The target was fatty acid-binding protein 2 from Obtectomera, a group of moths and butterflies. The binding site lay mostly on its beta strands and extended into neighbouring loops, mixing hydrophobic patches with charged side chains and accessible backbone.

Target sequence: MAFEGKVYVHDRDENFEGFVATLGLTEDKLEKLKNYKPKFKLEKNGDTYTMTSFSDSRNNVVTFKLNEEFDEAVMDGRAAKTTFTLDGNTLTQVQKFEIGTITTKREFFDDKLIATINRSGWDGTAVRYYKA

The binder was a nanobody of 122 residues, which began as: QVQLVESGGGLVQAGGSLRLSCAASGLTISTFSLGWFRQAPGKEREFVAAIFSNGVTYYADSVKGRFTISRDNSKNTQYLQMNSLKPEDTAVYYCAADKLRYSINQDYIDYWGQGTQVTVSS

Modelled complex:
Amino acid sequence: MAFEGKVYVHDRDENFEGFVATLGLTEDKLEKLKNYKPKFKLEKNGDTYTMTSFSDSRNNVVTFKLNEEFDEAVMDGRAAKTTFTLDGNTLTQVQKFEIGTITTKREFFDDKLIATINRSGWDGTAVRYYKA
Amino acid sequence: QVQLVESGGGLVQAGGSLRLSCAASGLTISTFSLGWFRQAPGKEREFVAAIFSNGVTYYADSVKGRFTISRDNSKNTQYLQMNSLKPEDTAVYYCAADKLRYSINQDYIDYWGQGTQVTVSS
């Protein structure tokens, strides 16, 4: 798999601020999230995956099996009902909240990662670009 | 009443080893995500290791290969075996437990221990 042994480092965004603006966060939390530029790892062991987002001050770690819904800790302490699916090189994360759904599709290449973010009730699209 | 109590900290020379324990009461750790974090003076608390309810482990890059997290559900206790210690490992170490089985997020941990000091001299 293209992601094996790689750390993907944030490079640039398209409309990520538009996505962040939909989240109903206080102004200081919005500013911190807009400046959030993580490194990203995905590791597979058997049928289990571990996905890590990390930056200077924070780590978020989830472990999962494909097609199995679980509770994921997300921003603000809210929990999502989260399912991951994999099709070719594209990992799709669907996070269901009481008031909406966030879908993130991550395309893994040898030299880059492209993450496309959509949200129910928002007609925009955000894209985050990472380099390996 | 939930309590997490760390033990096993202390002073050790570089290259040495320590084993930290975290005994839980008031909860059953088998269904929890468990972890260790550390905080050096003047720095933010940082992730060290996690073990999830399904036995999956994950380590910060700075400790991978040197530290091992484990759990003993029958003793309701988690452990951190720390080998090849460096002065940079000097910190207060905190154990953590979170009710989510497969996710750990530093900002939303349900329960923290009080911390145990680890000091690694050169």

Both chains are numbered sequentially, without an antibody numbering scheme. All structures and outcomes here were computed rather than measured, and could be mistaken.

At the start, the binder's CDR3 paired backbone to backbone with a target strand, Y102 with target T63 and I104 with target V61. CDR2 covered the adjacent sheet, while framework residues D61 and K64 formed salt bridges with target K41 and E43. Each round mutated the best design so far, called the incumbent, and was judged against it. Mutations always refer to the binder.

The first round tried D98N in CDR3, and its predicted effect on binding was neutral. Neither the aspartate nor the uncharged asparagine held a lasting contact with the target. The starting design remained the incumbent.

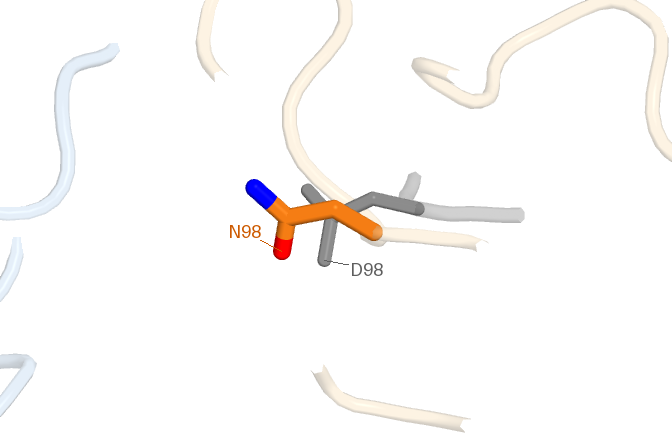
D98N, with no target residue near enough to draw; close-ups show the old side chain in gray, the new in orange and target residues in blue. In every panel, a dashed line is a polar contact in that particular model; a bond that most other predictions lack is treated as absent in the text.

By the model's reckoning, the next variant, L100S in CDR3, was a weaker binder than the incumbent. Leucine had rested against target D71, E72 and A73, whereas serine offered just a hydrogen bond to the A73 backbone. Although binder S103 gained contact with target V62, the lost packing apparently mattered more in this design, and leucine stayed.

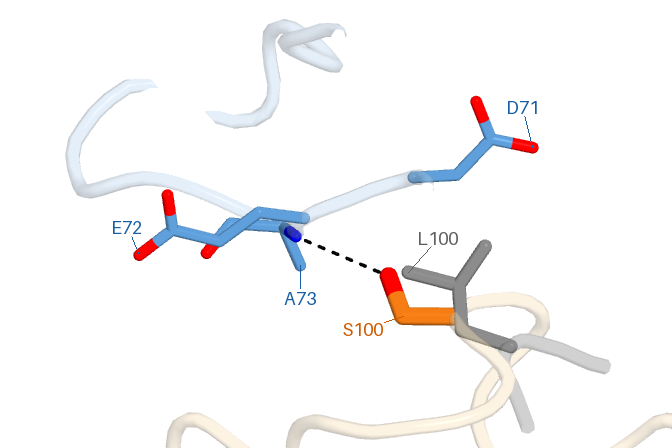
L100S beside target D71, E72 and A73.

When N105K was applied to CDR3, predicted binding went up. Asparagine had simply leaned on target N60. Lysine kept that contact and reached further, forming a salt bridge with target E72, packing against A73 and hydrogen bonding to its backbone. A long, positive side chain plausibly suited this acidic spot. Binder Q106 and Y108 also gained contacts, and the variant became the incumbent.

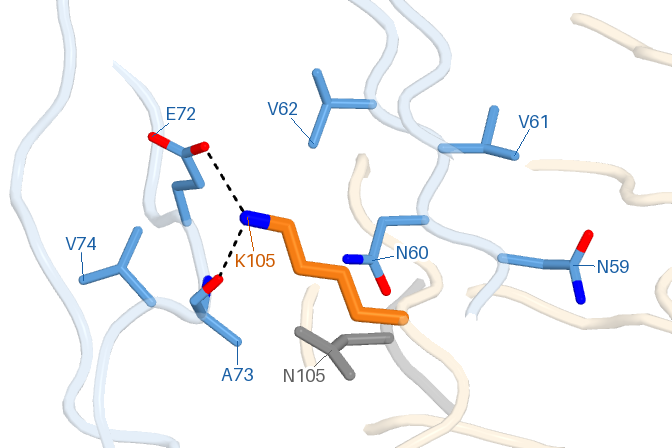
N105K with target N60, E72, A73 and their neighbours.

The model suggested that F52K, in CDR2, severely hindered recognition of the target. Phenylalanine had lain over target V61 and T63, and with lysine no reliable binding arrangement emerged. A flexible, charged chain was probably a poor cover for that largely nonpolar patch. The mutation was dropped.

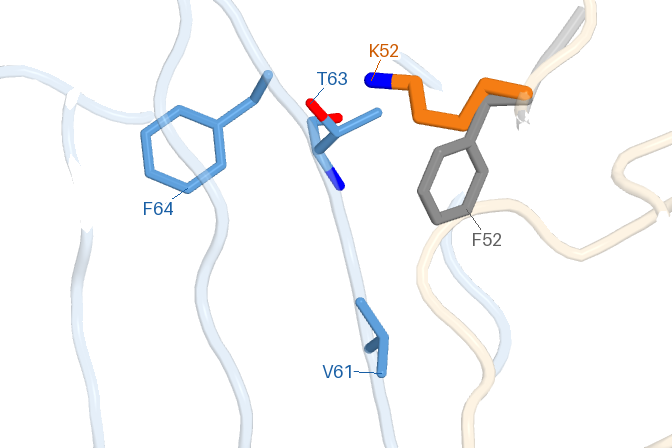
F52K laid onto the earlier design's pose, with target V61, T63 and F64.

Incorporating D110N in CDR3 was predicted to boost affinity. Neither residue touched the target consistently, so the contacts did not explain the gain. The mutation was carried forward.

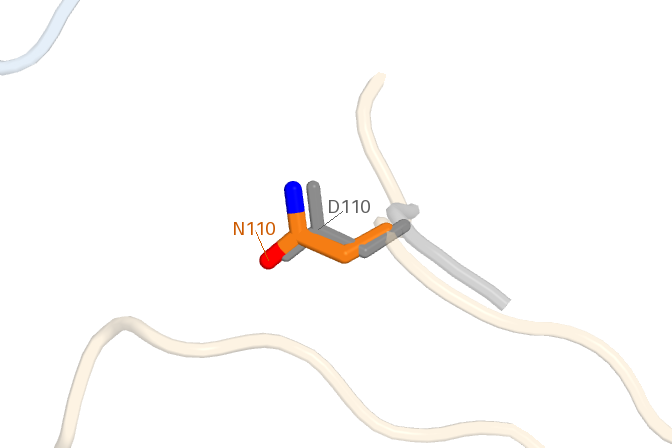
D110N, with no target residue close enough to draw.

The computed effect of Y58W, in CDR2, was negative. Tyrosine had hydrogen bonded to target K41 and T52 while covering T50, T52 and V61. Tryptophan retained the packing and the T52 bond and spread onto K41 and E43, but lost the hydrogen bond to K41. Broader contact seemingly could not replace a well-placed hydroxyl, and tyrosine was kept.

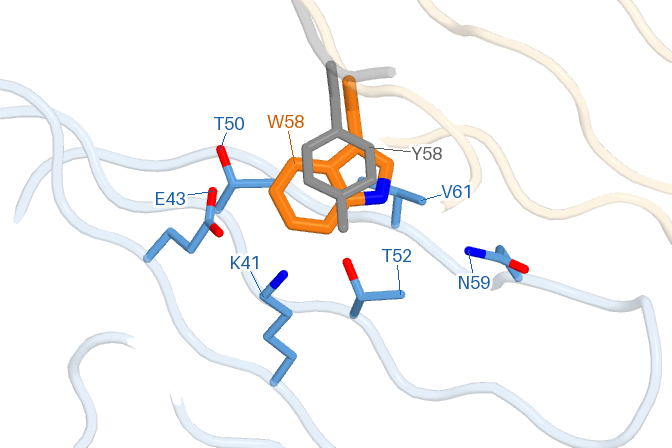
Y58W among target K41, E43, T50, T52 and V61.

The F52L variant was, by the model's reckoning, a far weaker binder than the incumbent. The contacts with target V61 and T63 gave way to a complex that could not be placed with confidence. Since leucine had fared badly just as lysine had, the patch seemed to need the broad, flat ring and not merely a hydrophobic group. F52 stayed.

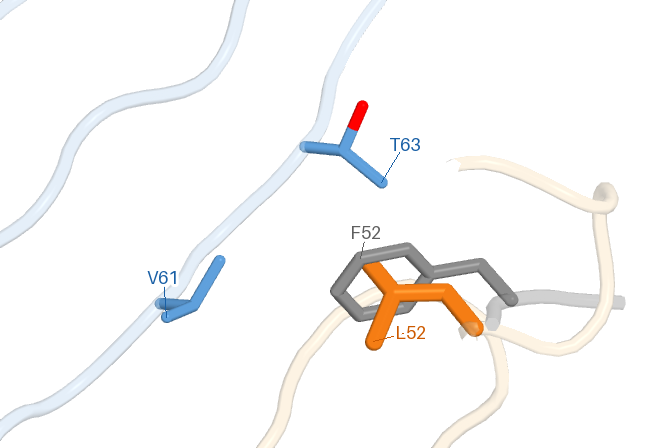
F52L next to target V61 and T63.

With S103L in CDR3, predicted binding fell sharply. Serine had only grazed target V61, V62 and D71 through A73, yet leucine left the model without a convincing complex. A bulky nonpolar group may have crowded this gap next to the paired strands. Serine was retained.

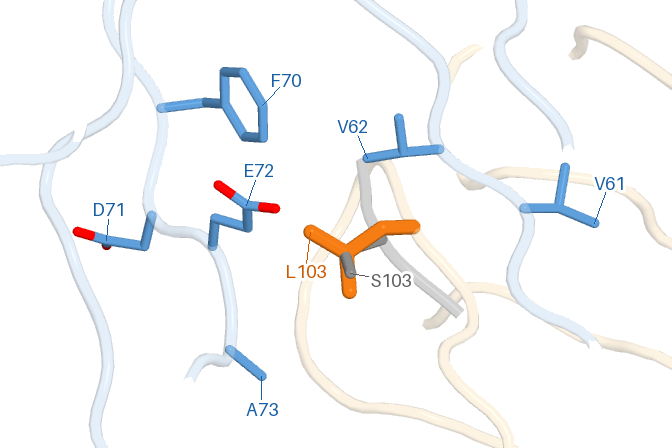
S103L with target V61, V62 and F70 through A73.

The next round combined L100S, K105N and Q106N in CDR3, which the model suggested greatly hindered recognition. S100 contacted only target A73. N105 hydrogen bonded to target N60 but gave up the E72 salt bridge and the A73 contacts, while N106 exchanged a bond to N60 for bonds to the target backbone at S57 and N59. The first two mutations each reinstated a residue that had already fared worse, so Q106N could not be judged separately. None was kept.

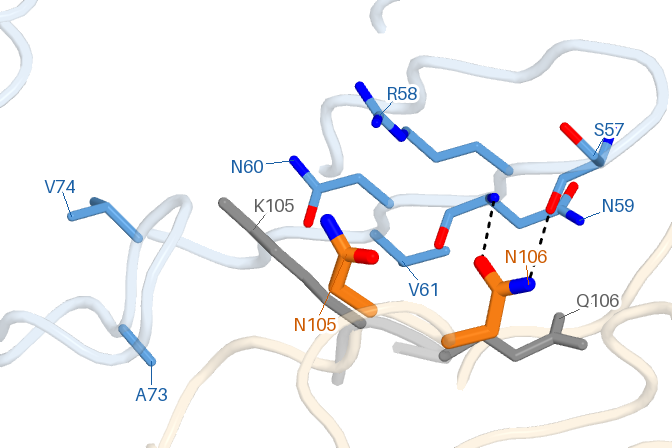
K105N and Q106N near target S57 through V61, A73 and V74.

Introducing Y108P in CDR3 was predicted to reduce affinity greatly. Tyrosine had packed against target A73, M75 and G77 and hydrogen bonded to the M75 backbone; the proline variant had no dependable pose. Proline restricts the backbone and has little reach, so it may have both distorted the loop and uncovered the patch. It was discarded.

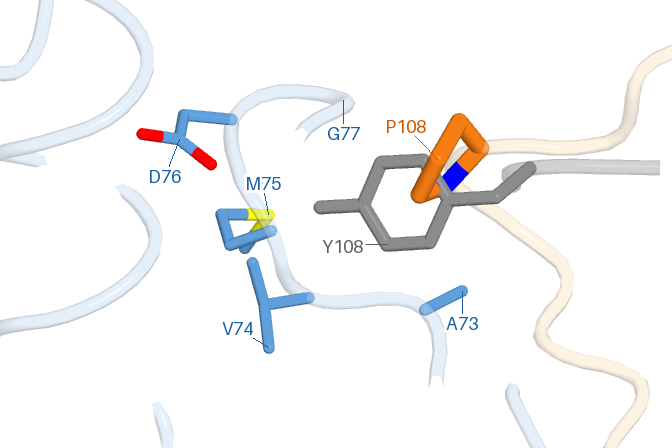
Y108P facing target A73 through G77.

The modelled effect of S103N was neutral. Where serine had made glancing contact, asparagine hydrogen bonded to the backbone of target D71 and A73 and touched E72. Those bonds perhaps just paid for accommodating a larger polar group, a compensation unavailable to leucine. The incumbent was unchanged.

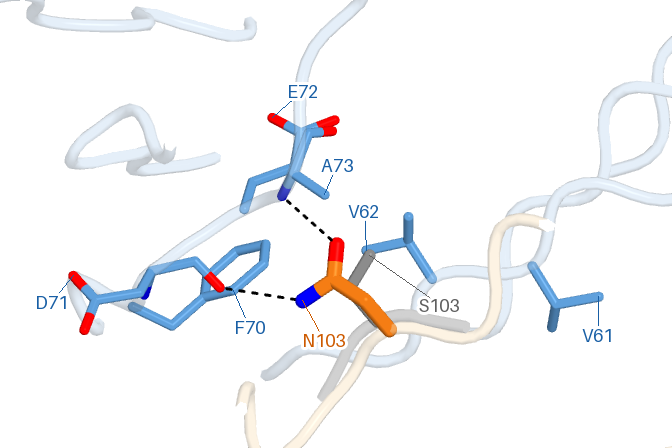
S103N with target V61, V62 and F70 through A73.

By the model's reckoning, Y108L made a stronger binder than the incumbent. Leucine preserved the packing against target A73 and G77 but lost tyrosine's contacts with M75. Elsewhere, binder E44, F47 and S103 gained contact with target D56, F54 and V62, respectively. The more compact hydrophobic residue may have let the whole nanobody settle better. This variant became the incumbent.

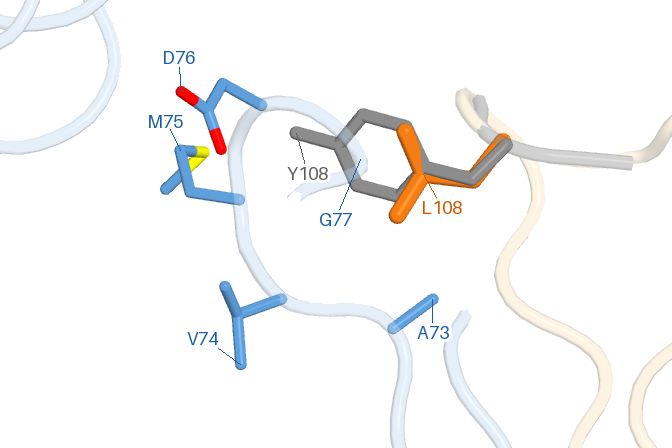
Y108L facing target A73 through G77.

When K99R, L100S and Q106S were applied together in CDR3, predicted binding rose. Position 99 had no stable contact before or after, and S100 merely brushed target A73 in place of leucine's wider packing. S106 made fewer contacts than glutamine but still hydrogen bonded to the backbone of target N59, a residue to which binder F47 gained a hydrogen bond. No single mutation could be credited, and L100S alone had been unfavourable in an earlier background. All three were carried forward.

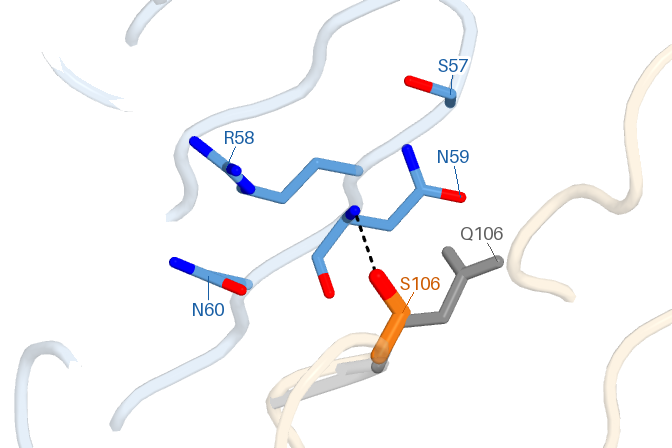
Q106S beside target S57 through N60.

The model suggested that L108D hindered recognition. Leucine by now lay against target A73, V74, D76 and G77, whereas aspartate only skimmed V74, M75 and D76. It probably lost hydrophobic packing while bringing a negative charge near the target's own D76. Leucine remained.

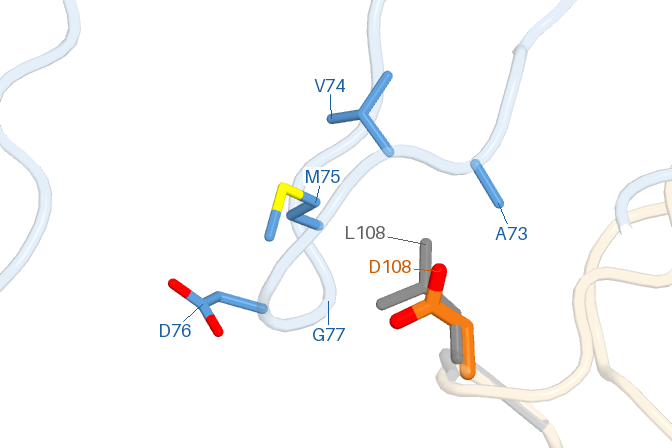
L108D facing target A73 through G77.

Incorporating S103A was not expected to alter affinity. Alanine packed against target V62 just as serine had, suggesting that the hydroxyl contributed little. The incumbent kept its serine.

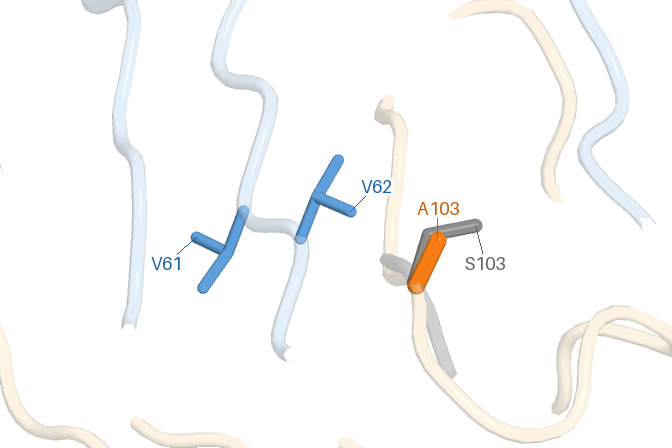
S103A next to target V61 and V62.

The predicted effect of S106I was strongly negative. Serine's hydrogen bonds to the backbone of target N59 were replaced by packing against R58, and binder F47 lost its hold on target F54 and its bond to N59. Isoleucine, branched and nonpolar, probably disrupted the close backbone pairing. It was not adopted.

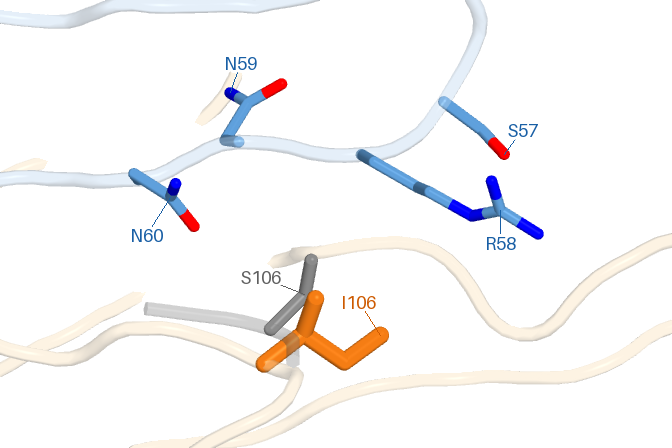
S106I beside target S57 through N60.

The reversion K105N gave, by the model's reckoning, a far weaker binder than the incumbent. Asparagine still touched target N60, but the salt bridge to E72 and the hydrogen bond to A73 disappeared, as did several framework contacts. This isolated reversal supported the importance of lysine, which stayed.

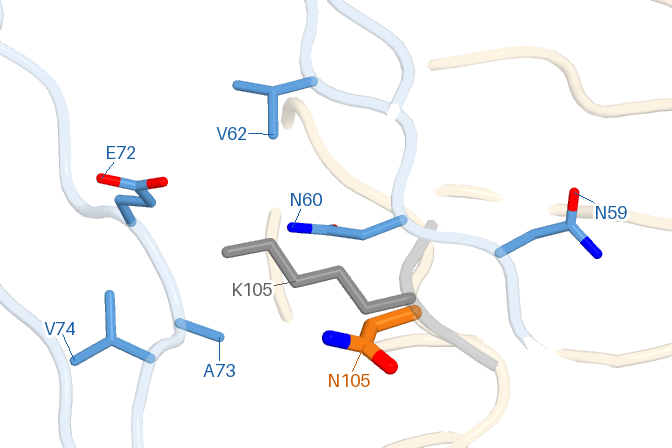
K105N with target N60, E72, A73 and their neighbours.

The best design overall carried K99R, L100S, N105K, Q106S, Y108L and D110N, and was predicted to bind far better than the start, with a confidently modelled interface.

Final sequence: QVQLVESGGGLVQAGGSLRLSCAASGLTISTFSLGWFRQAPGKEREFVAAIFSNGVTYYADSVKGRFTISRDNSKNTQYLQMNSLKPEDTAVYYCAADRSRYSIKSDLINYWGQGTQVTVSS

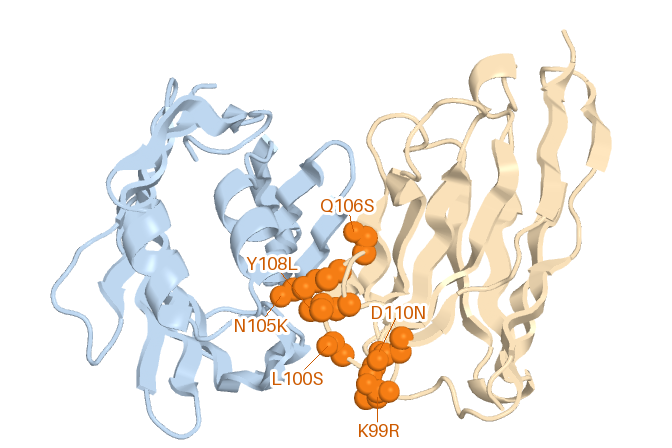
The final complex, with the target in pale blue, the binder in pale orange and side chains that differ from the start as orange spheres.

The predictions favoured a binder whose CDR3 followed the target strand from N59 to T63, pairing with its backbone through binder positions 102, 104 and 106. Around this they favoured phenylalanine at binder 52 over target V61 and T63, tyrosine at 58 over target T50 and T52, lysine at 105 reaching target E72, and leucine at 108 against target A73 through G77. Binder 106 suited a polar residue such as serine, while 103 accepted serine, alanine or asparagine. Salt bridges from binder D61, K64 and D107 to target K41, E43 and R58 were present at both start and finish, but were never tested.

The changes to avoid, on these predictions, were lysine or leucine at binder 52, tryptophan at 58, bulky hydrophobic residues at 103 or 106, asparagine at 105, and proline or aspartate at 108. Additional contacts alone did not guarantee better predicted binding.